# Refining a nanobody against the mRNA interferase YafQ

Target, YafQ: MNSKQKKAKLPRKSDHTKQFEKDWVSLSHSGRYDMRALKNTMQLLTANDEPLPAEYKDHELNGEWADHRECHVGGDFLLIYRADDKEVVFVRAGTHSELF

Starting nanobody binder, numbered sequentially along the chain: QVQLVESGGALVQPGGSLRLSCAASGFISRFSNPRWYRQAPGKEREWVAGMMLIVDLASYEDSVKGRFTISRDDARNTVYLQMNSLKPEDTAVYYCNVRRGRSYWGQGTQVTVSS

Computed backbone of the complex, before any changes:
């Protein structure tokens, strides 16, 4: 565990937006995306045991995406989410060009 | 449009186990998020456990982790909460919630843990 070993890191209640549901369906039907990697990323963010590993390039967004974060599930496959200490909300998933 | 009915609440001694059921009267989509909440007298309702069905992901409030397990039986259209190693502080009315953009709530079932 990192610097917050004791009760500082708690599992999050998870939720998702309607648009994320639509993204999931579209990505799944395409067959070109690693949906297992997406699931694994979502599990890490929900468990909230540690910060995402550096290869996820997890970072804050700005502008119209203020209060959102983005991470790389793999390659150009992105996950956009909101999170605080208690809740994580999955907002969008897709390629950079699809989301931006 | 979806009605939820909880059952299984009872009086049980500390260290005991109970299994709560939440029967749904309508289709529970794979994009639904079943959840259990509880409310003790004089306290705010608190989230206990939740499941994101599309990714088969369960999460738990820290004080129940390792003791409680949320699960689903598709054939019976029912969500469960298995509660083990019960403590007096688990005494509450337990509510089933199913969320998919909108929340649907049951009426609750009483769990009392007392010697």
């Amino acid at each position: 565990m990192n610097s917050k070993q004791k009760k500082a890191k708690l599992p999050r209640k998870s939720d998702h937006t309607k648009q994320f549901e639509k993204d999931w369906v579209s990505l799944s039907h395409s067959g070109r995306y690693d949906m297992r990697a997406l699931k694994n990323t979502m599990q890490l963010l929900t468990a909230n045991d540690e910060p995402l590993p550096a290869e996820y390039k997890d970072h804050e967004l700005n502008g119209e995406w203020a209060d959102h974060r983005e991470c790389h599930v793999g390659g150009d496959f992105l996950l956009i989410y909101r999170a605080d200490d208690k809740e994580v909300v999955f907002v969008r998933a897709g390629t950079h060009s699809e989301l931006f | 449009q979806v009605q939820l009915v909880e059952s299984g609440g009872a009086l049980v001694q500390p260290g005991g186990s109970l299994r709560l059921s939440c029967a749904a009267s309508g289709f529970i989509s794979r994009f639904s998020n079943p959840r259990w909440y509880r409310q003790a007298p004089g306290k705010e309702r608190e989230w206990v456990a939740g499941m994101m069905l599309i990714v088969d992901l369960a999460s738990y409030e820290d004080s129940v982790k390792g003791r409680f397990t949320i699960s689903r039986d598709d054939a019976r259209n029912t969500v469960y909460l298995q509660m083990n190693s019960l403590k007096p502080e688990d005494t509450a009315v337990y509510y089933c919630n199913v969320r998919r953009g909108r929340s649907y709530w049951g009426q609750g079932t009483q769990v009392t843990v007392s010697s």

All structures here are computed, and each change in binding is a prediction drawn from the modelled interface rather than a measurement.

## Trial 1

The starting design is the first reference, and the mutation is asparagine 33 to aspartate in its CDR1 loop. Asn33 hydrogen-bonds to the target's Asp15 and His16.

This mutation is predicted to weaken binding greatly, so the reference stays. Asp33 keeps the bond to His16 but puts a negative charge beside Asp15, probably turning an attraction into a repulsion. The binder's Phe31 and Ser59 also lose hydrogen bonds to the target.

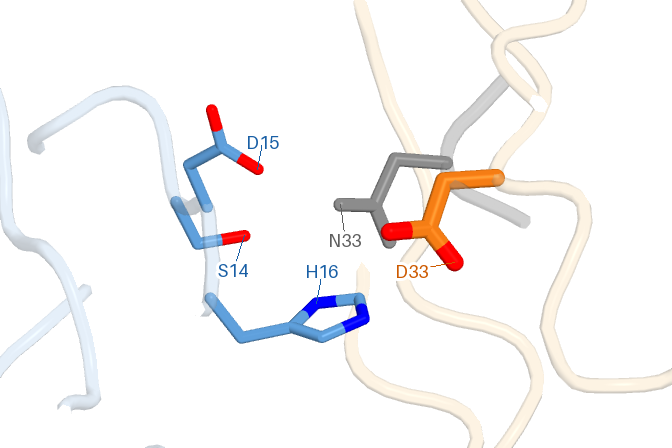
Asparagine 33 to aspartate near the target's Ser14, Asp15 and His16, with the old side chain gray, the new one orange and target residues blue. These views use one predicted model apiece and draw its polar contacts as dashes; the text goes by what most predictions agree on, which may be fewer bonds.

## Trial 2

In the binder's CDR2 loop, the mutation is isoleucine 54 to valine. Ile54 rests against Trp24 on a target helix.

The change seems to do essentially nothing to predicted binding and is not kept. Val54 still touches Trp24, which suggests that isoleucine's extra carbon adds little here.

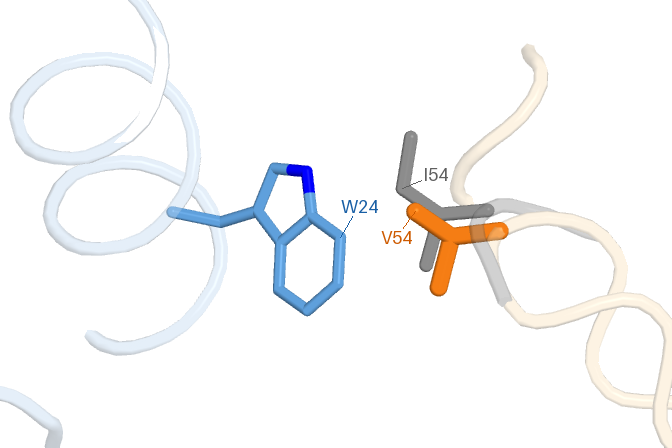
Isoleucine 54 to valine beside the target's Trp24.

## Trial 3

The same binder position now goes from isoleucine 54 to leucine. The target contact at stake is again Trp24.

On this prediction, leucine would make binding stronger, and the variant becomes the reference. Leu54 stays against Trp24, while the binder's Met52 gains contact with the target's Met42. Leucine has the same atoms as isoleucine but branches farther from the backbone, which may let the loop settle more comfortably.

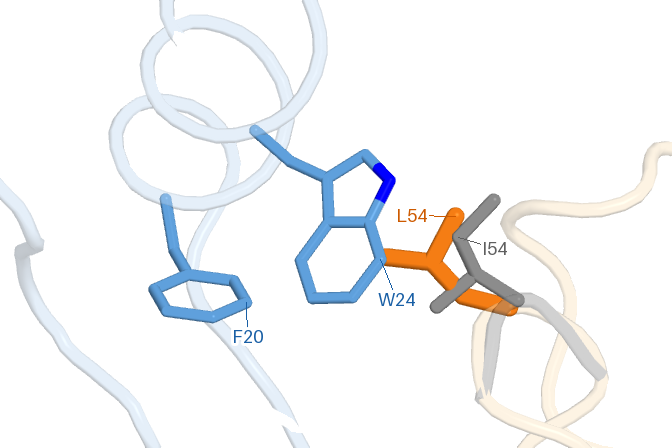
Isoleucine 54 to leucine near the target's Phe20 and Trp24.

## Trial 4

Two CDR2 mutations come together: methionine 52 to leucine and aspartate 56 to glutamate. Met52 lies against the target's Ser14, Asp15, His16, Met42 and Phe90, whereas Asp56 only grazes its Lys39.

The pair favors binding in the model, and both mutations enter the reference. Leu52 keeps methionine's partners except Met42, and Glu56 forms a backbone hydrogen bond with Lys39. Elsewhere, the binder's Arg35 gains a salt bridge to the target's Glu87, its Asn33 bonds to His16, and its Trp47 meets Arg12. A less flexible leucine and a better anchored loop are both plausible causes, but neither mutation can be credited alone.

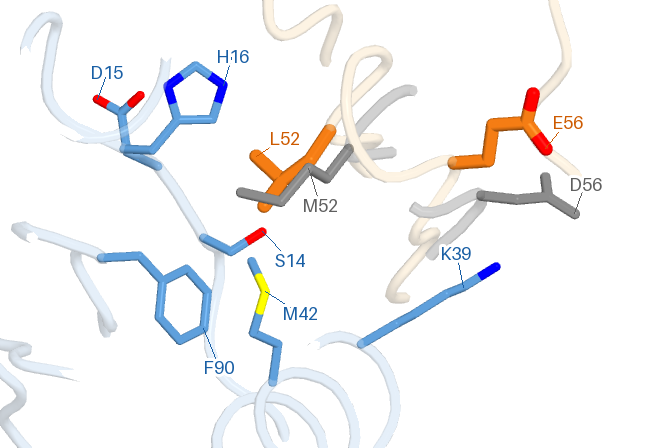
Methionine 52 to leucine and aspartate 56 to glutamate, with the target's Ser14, Asp15, His16, Lys39, Met42 and Phe90.

## Trial 5

The mutation is leucine 54 to isoleucine, restoring the binder's original residue. In the current reference, Leu54 touches both Glu21 and Trp24 of the target.

In this variant, the binder's predicted hold is much weaker, so leucine stays. Ile54 reaches only Trp24, and the binder loses the hydrogen bonds from Asn33 to His16 and from Glu56 to Lys39. As in trial 3, shape appears to matter: branching next to the backbone may seat the loop less well.

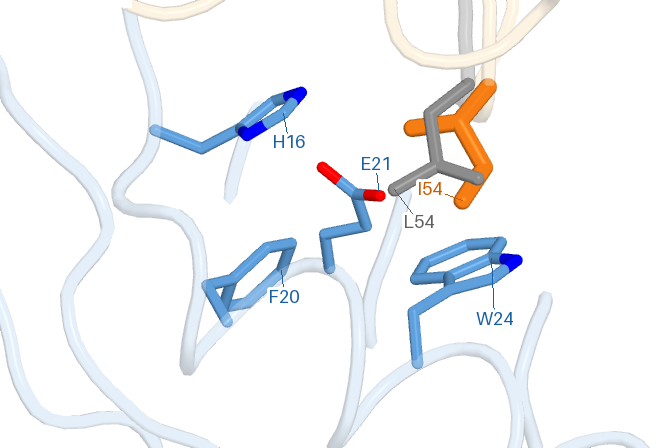
Leucine 54 to isoleucine among the target's His16, Phe20, Glu21 and Trp24.

## Trial 6

In the binder's CDR3 loop, the mutation is arginine 99 to glutamate. Arg99 forms a salt bridge with the target's Asp15.

Set against the variant, the reference has a large predicted advantage and is retained. Glu99 finds no stable partner, and the bridge from the binder's Arg35 to Glu87 also disappears. The likely cause is that a negative side chain cannot replace a positive one opposite Asp15.

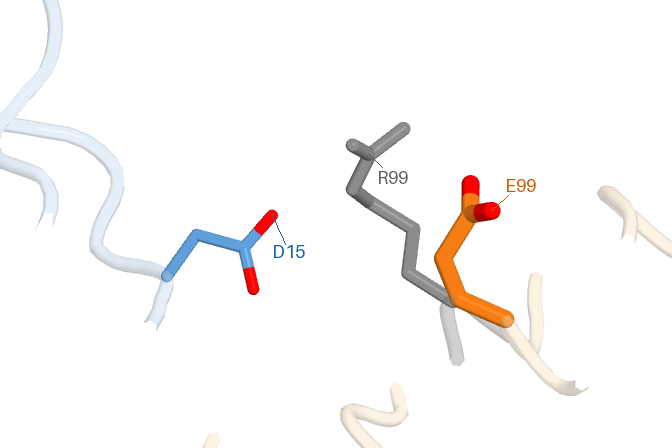
Arginine 99 to glutamate near the target's Asp15.

## Trial 7

This trial combines asparagine 33 to leucine in CDR1 with valine 55 to glutamate in CDR2. Asn33 hydrogen-bonds to the target's Asp15 and His16, and Val55 nestles against its Trp24, Lys39 and Met42.

Together, these mutations sharply weaken predicted binding, and neither is kept. The model cannot place the binder reliably, so new contacts cannot be read. Leucine's side chain cannot hydrogen-bond, and glutamate brings charge to a largely nonpolar patch. Either could be responsible.

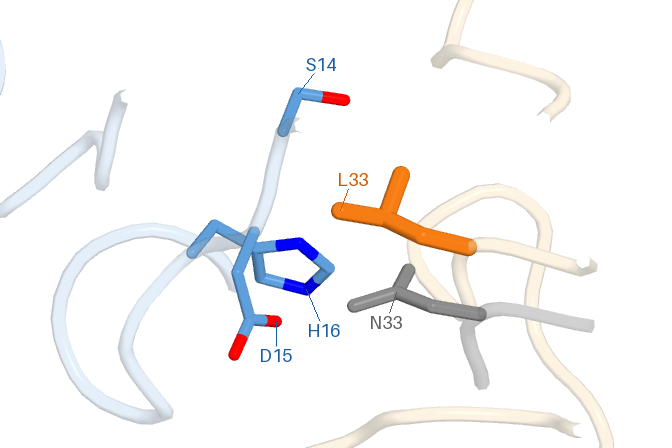
Asparagine 33 to leucine near the target's Ser14, Asp15 and His16.

## Trial 8

The mutations are phenylalanine 31 to tyrosine in CDR1 and serine 59 to leucine in CDR2. Phe31 leans on the target's Glu21 and Val25, while Ser59 just brushes its Arg12, Ser14 and Thr46.

The double change seems to hurt predicted binding badly and is dropped. The variant has no dependable binding position. Leucine may be too bulky for the space that serine occupies, although the tyrosine's effect cannot be separated out.

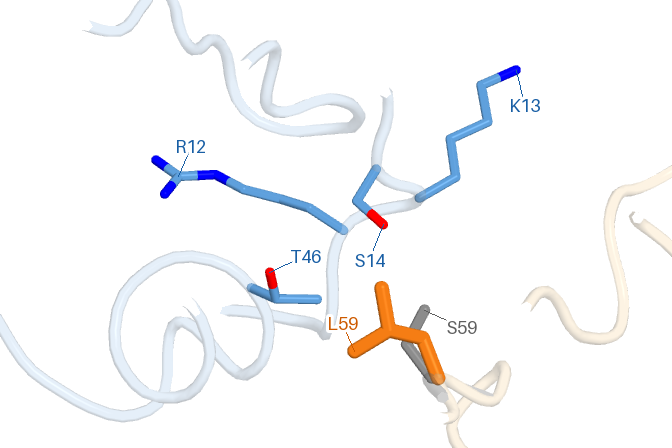
Serine 59 to leucine, with the variant laid onto the earlier design's pose near the target's Arg12, Lys13, Ser14 and Thr46.

## Trial 9

The mutation is leucine 57 to threonine in CDR2. Leu57 lies along a target helix, touching Met42, Gln43 and Thr46.

On this prediction, threonine would make binding far weaker, so Leu57 remains. Thr57 keeps Gln43 and Thr46 but misses Met42, and is probably too short and polar to cover this surface. The binder's Phe31 and Val55 gain backbone hydrogen bonds, but its Asn33 loses His16 and its Arg35 loses Glu87.

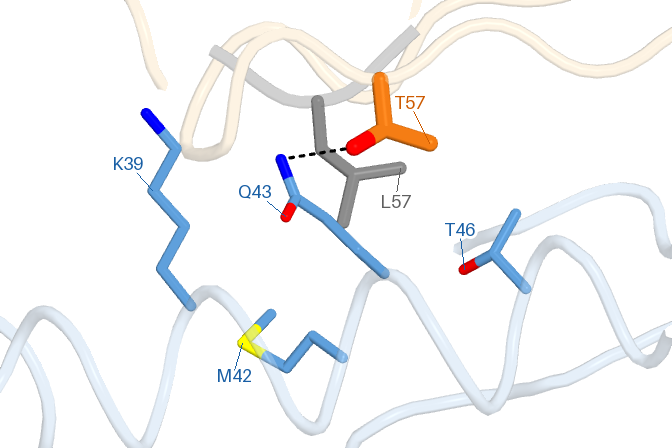
Leucine 57 to threonine beside the target's Lys39, Met42, Gln43 and Thr46.

## Trial 10

In CDR2, the mutation is leucine 52 to tryptophan. Leu52 sits against the target's Ser14, Asp15, His16 and Phe90.

Tryptophan in this part of the binding region strongly disfavors modelled binding, and the reference stands. No trustworthy arrangement of the complex emerges. The likely explanation is crowding, with the rigid double ring too large for a site that accommodates leucine or methionine.

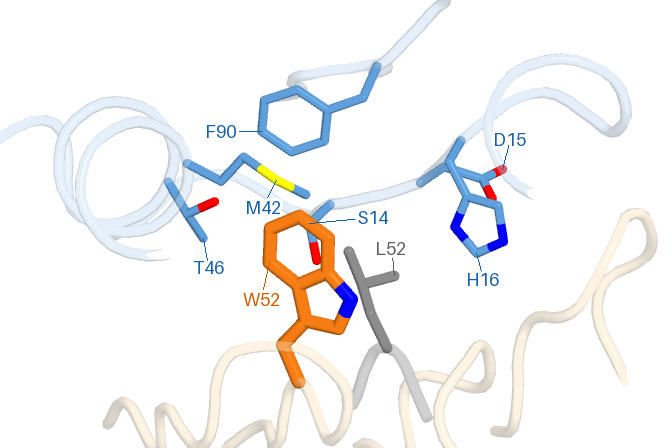
Leucine 52 to tryptophan among the target's Ser14, Asp15, His16, Met42, Thr46 and Phe90.

## Trial 11

The mutation is valine 55 to isoleucine, which adds one carbon in CDR2. Val55 touches the target's Trp24, Lys39 and Met42.

In the isoleucine variant, the computed hold on the target is weaker, so valine stays. Ile55 keeps Lys39 and Met42 but trades Trp24 for Gln43. The binder's Phe31 picks up His16 and Trp24, while its Asn33 loses His16, Trp47 loses Arg12 and Leu52 loses Asp15. The extra bulk may nudge the whole binder out of its preferred position.

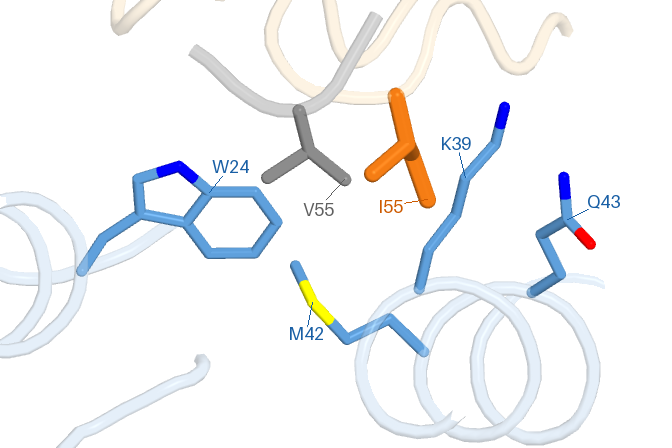
Valine 55 to isoleucine with the target's Trp24, Lys39, Met42 and Gln43.

## Trial 12

Phenylalanine 31 to tyrosine in CDR1 is now paired with leucine 57 to phenylalanine in CDR2. Phe31 contacts the target's Glu21 and Val25, and Leu57 its Met42, Gln43 and Thr46.

Between variant and reference, the predicted advantage goes to the reference, which is kept. Both new residues retain the old partners, so the contacts do not explain the decline. Tyr31 is at least compatible with a defined pose here, hinting that Leu59 contributed to the trouble in trial 8.

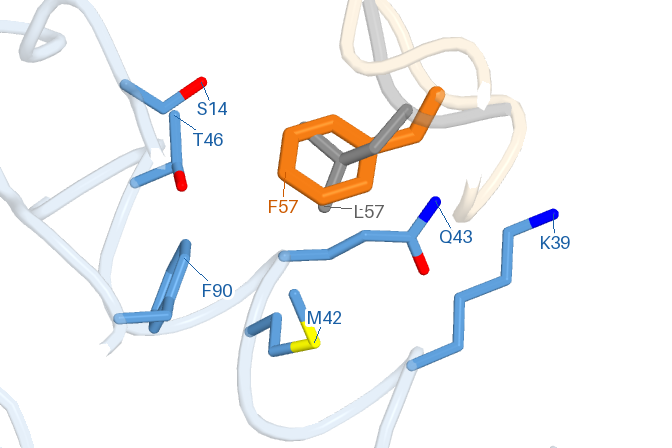
Leucine 57 to phenylalanine near the target's Met42, Gln43, Thr46 and Phe90.

## Trial 13

The mutations are phenylalanine 31 to leucine in CDR1 and leucine 52 to tryptophan in CDR2. Phe31 meets the target's Glu21 and Val25, and Leu52 its Ser14, Asp15, His16 and Phe90.

These mutations are predicted to weaken binding severely, and both are discarded. The binder's placement is again uncertain. Trp52 has this effect alone in trial 10, so all we learn about Leu31 is that it does not compensate.

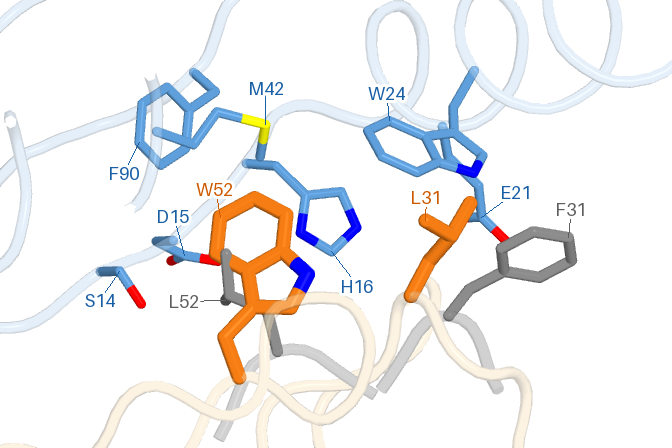
Leucine 52 to tryptophan and phenylalanine 31 to leucine, with target residues including His16, Glu21, Trp24 and Phe90.

## Trial 14

The mutation is leucine 52 to serine, a small polar residue. Leu52 covers the target's strand from Ser14 to His16, along with Phe90.

The change seems to hurt in the model, and leucine stays. Ser52 makes only glancing contact with Ser14, probably leaving a gap. The binder's Asn33 abandons Asp15 and His16 for the backbone of Ser14, and its Arg35 loses Glu87. With the tryptophan result, this suggests a site suited to a medium-sized nonpolar side chain.

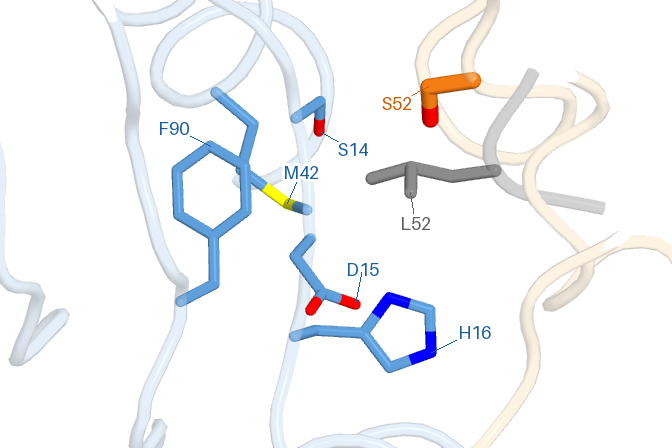
Leucine 52 to serine among the target's Ser14, Asp15, His16, Met42 and Phe90.

## Trial 15

In CDR1, the mutation is arginine 30 to lysine. Arg30 only skims the target's Val25.

On this prediction, lysine would leave binding about the same, and the reference is unchanged. Lys30 makes no lasting contact with the target. Swapping one long, positive side chain for another at the rim of the interface probably disturbs little.

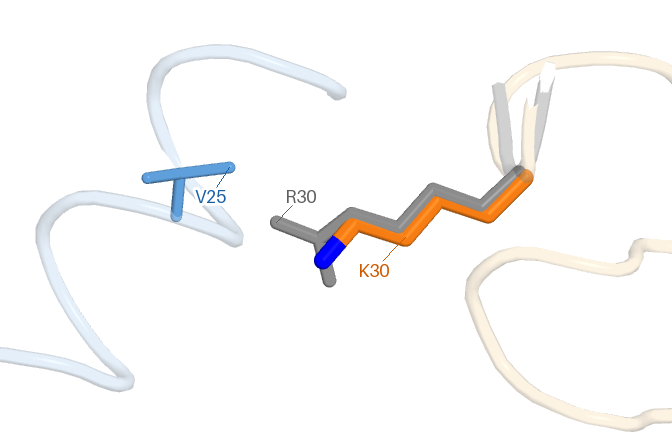
Arginine 30 to lysine near the target's Val25.

## Trial 16

This trial joins arginine 35 to serine in CDR1 with valine 55 to isoleucine in CDR2. Arg35 lies against the target's Lys13 despite their like charges, hydrogen-bonds to the Ser14 backbone and forms a salt bridge with Glu87. Val55 touches the target's Trp24, Lys39 and Met42.

The combination heavily disfavors predicted binding and is not carried forward. Ser35 has no consistent partner, Ile55 loses Trp24, and the surrounding contacts shift as in trial 11. The drop is larger than with Ile55 alone, suggesting that arginine's reach and polar bonds matter.

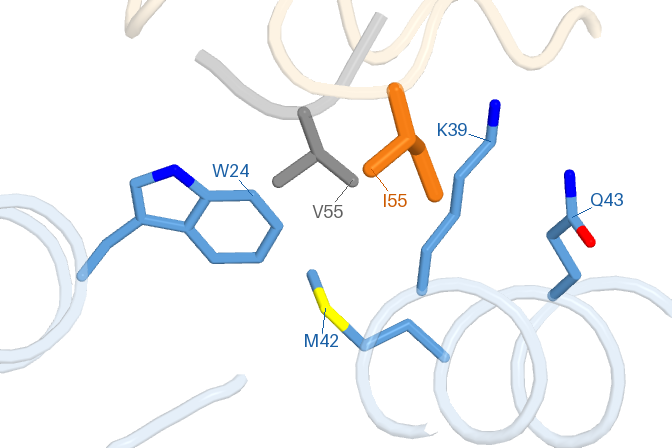
Valine 55 to isoleucine beside the target's Trp24, Lys39, Met42 and Gln43.

## Trial 17

The mutation is arginine 30 to methionine, which removes a charge from CDR1. Arg30 has just a faint contact with the target's Val25.

In this variant, the modelled hold is weaker, so arginine remains. Met30 reaches the target's Trp24, as does the binder's Phe31, but its Asn33 loses His16, Trp47 loses Arg12 and Leu54 loses Glu21. Unlike lysine, nonpolar methionine may draw the loop toward Trp24 at the expense of more useful contacts.

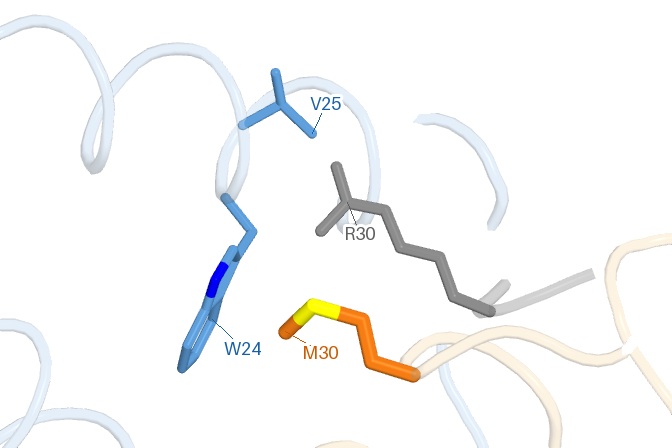
Arginine 30 to methionine near the target's Trp24 and Val25.

## Trial 18

The mutations are leucine 54 to isoleucine in CDR2 and arginine 99 to tyrosine in CDR3. Leu54 touches the target's Glu21 and Trp24, and Arg99 pairs with its Asp15.

The predicted comparison goes to the reference by a wide margin, and neither mutation is adopted. Ile54 loses Glu21, and Tyr99 rests against Asp15 without a salt bridge. The binder's Arg35 turns to Asp15, giving up Lys13, Ser14 and Glu87, perhaps to fill arginine 99's role. Ile54 alone already causes a large drop, so tyrosine's share is unclear.

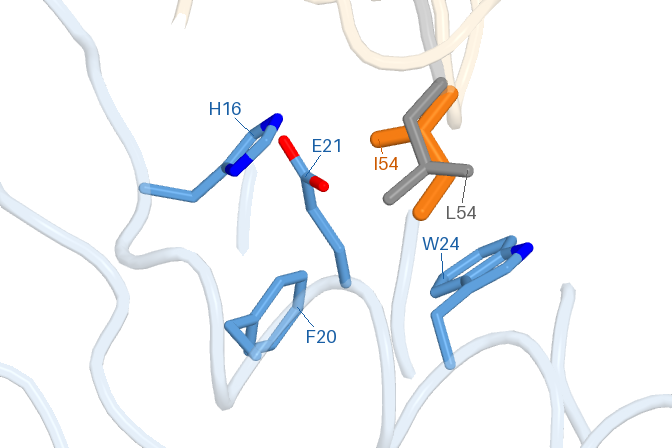
Leucine 54 to isoleucine with the target's His16, Phe20, Glu21 and Trp24.

## Trial 19

In CDR1, the mutation is phenylalanine 31 to isoleucine. The Phe31 ring lies against Glu21 and Val25 on a target helix.

This mutation weakens predicted binding, and phenylalanine is kept. Ile31 makes no sustained contact, probably because it lacks the ring's reach and flat face. The binder's Leu54 gains His16, but its Asn33 loses that partner and its Trp47 loses Arg12.

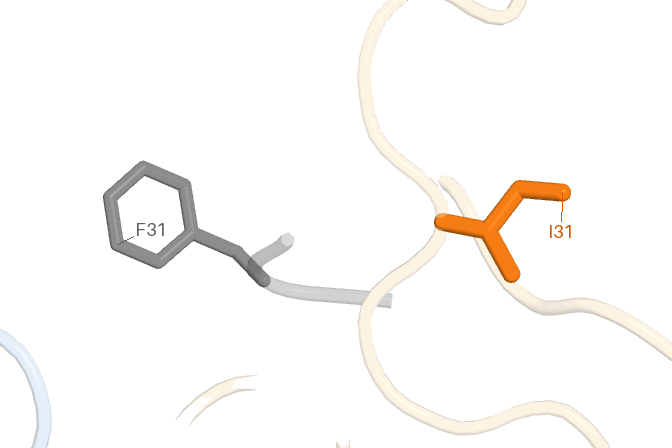
Phenylalanine 31 to isoleucine, with the old binder laid onto the new pose and no target residue close enough to draw.

## The final design

The best design is the reference from trial 4, carrying isoleucine 54 to leucine, methionine 52 to leucine and aspartate 56 to glutamate. It is predicted to bind far better than the starting nanobody, and its interface is modelled with confidence.

Final sequence: QVQLVESGGALVQPGGSLRLSCAASGFISRFSNPRWYRQAPGKEREWVAGMLLLVELASYEDSVKGRFTISRDDARNTVYLQMNSLKPEDTAVYYCNVRRGRSYWGQGTQVTVSS

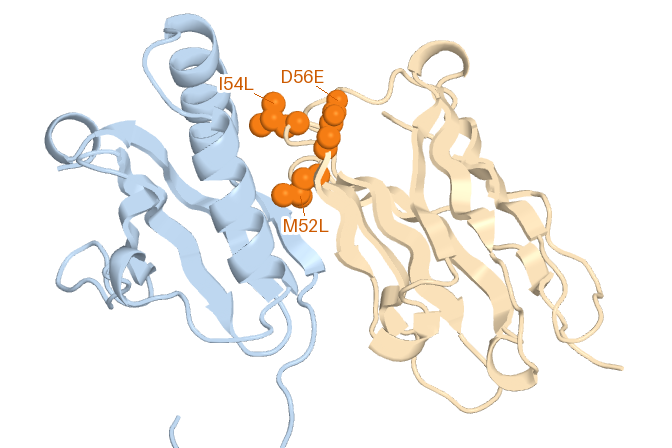
The whole final complex, with the target pale blue, the binder pale orange and the side chains that differ from the start as orange spheres.

## What YafQ wants from a binder

The predictions favor closely fitted nonpolar side chains in CDR2: Leu52 against the target's His16 and Phe90, Leu54 against Glu21 and Trp24, Val55 against Trp24, Lys39 and Met42, and Leu57 along Met42, Gln43 and Thr46. Glu56 adds a backbone hydrogen bond, though its own benefit is not isolated. In CDR1, an aromatic ring at position 31 appears to suit the target's Glu21 and Val25.

They also favor polar partners for the target's strands: neutral Asn33 for Asp15 and His16, positive Arg99 for Asp15, and long, positive Arg35 for Ser14 and Glu87. The binder's Arg100 pairs with Glu21, and its framework residues Trp47 and Asp62 meet the stretch from Leu10 to Lys13, but none of these three is tested.

On these predictions, avoid negative charge facing the target's Asp15. In the binder, avoid very large or very small residues at 52, isoleucine at 31, 54 or 55, and a short polar residue at 57. Position 30 accepts lysine as readily as arginine, while methionine there shows that a new contact may not repay the ones it displaces.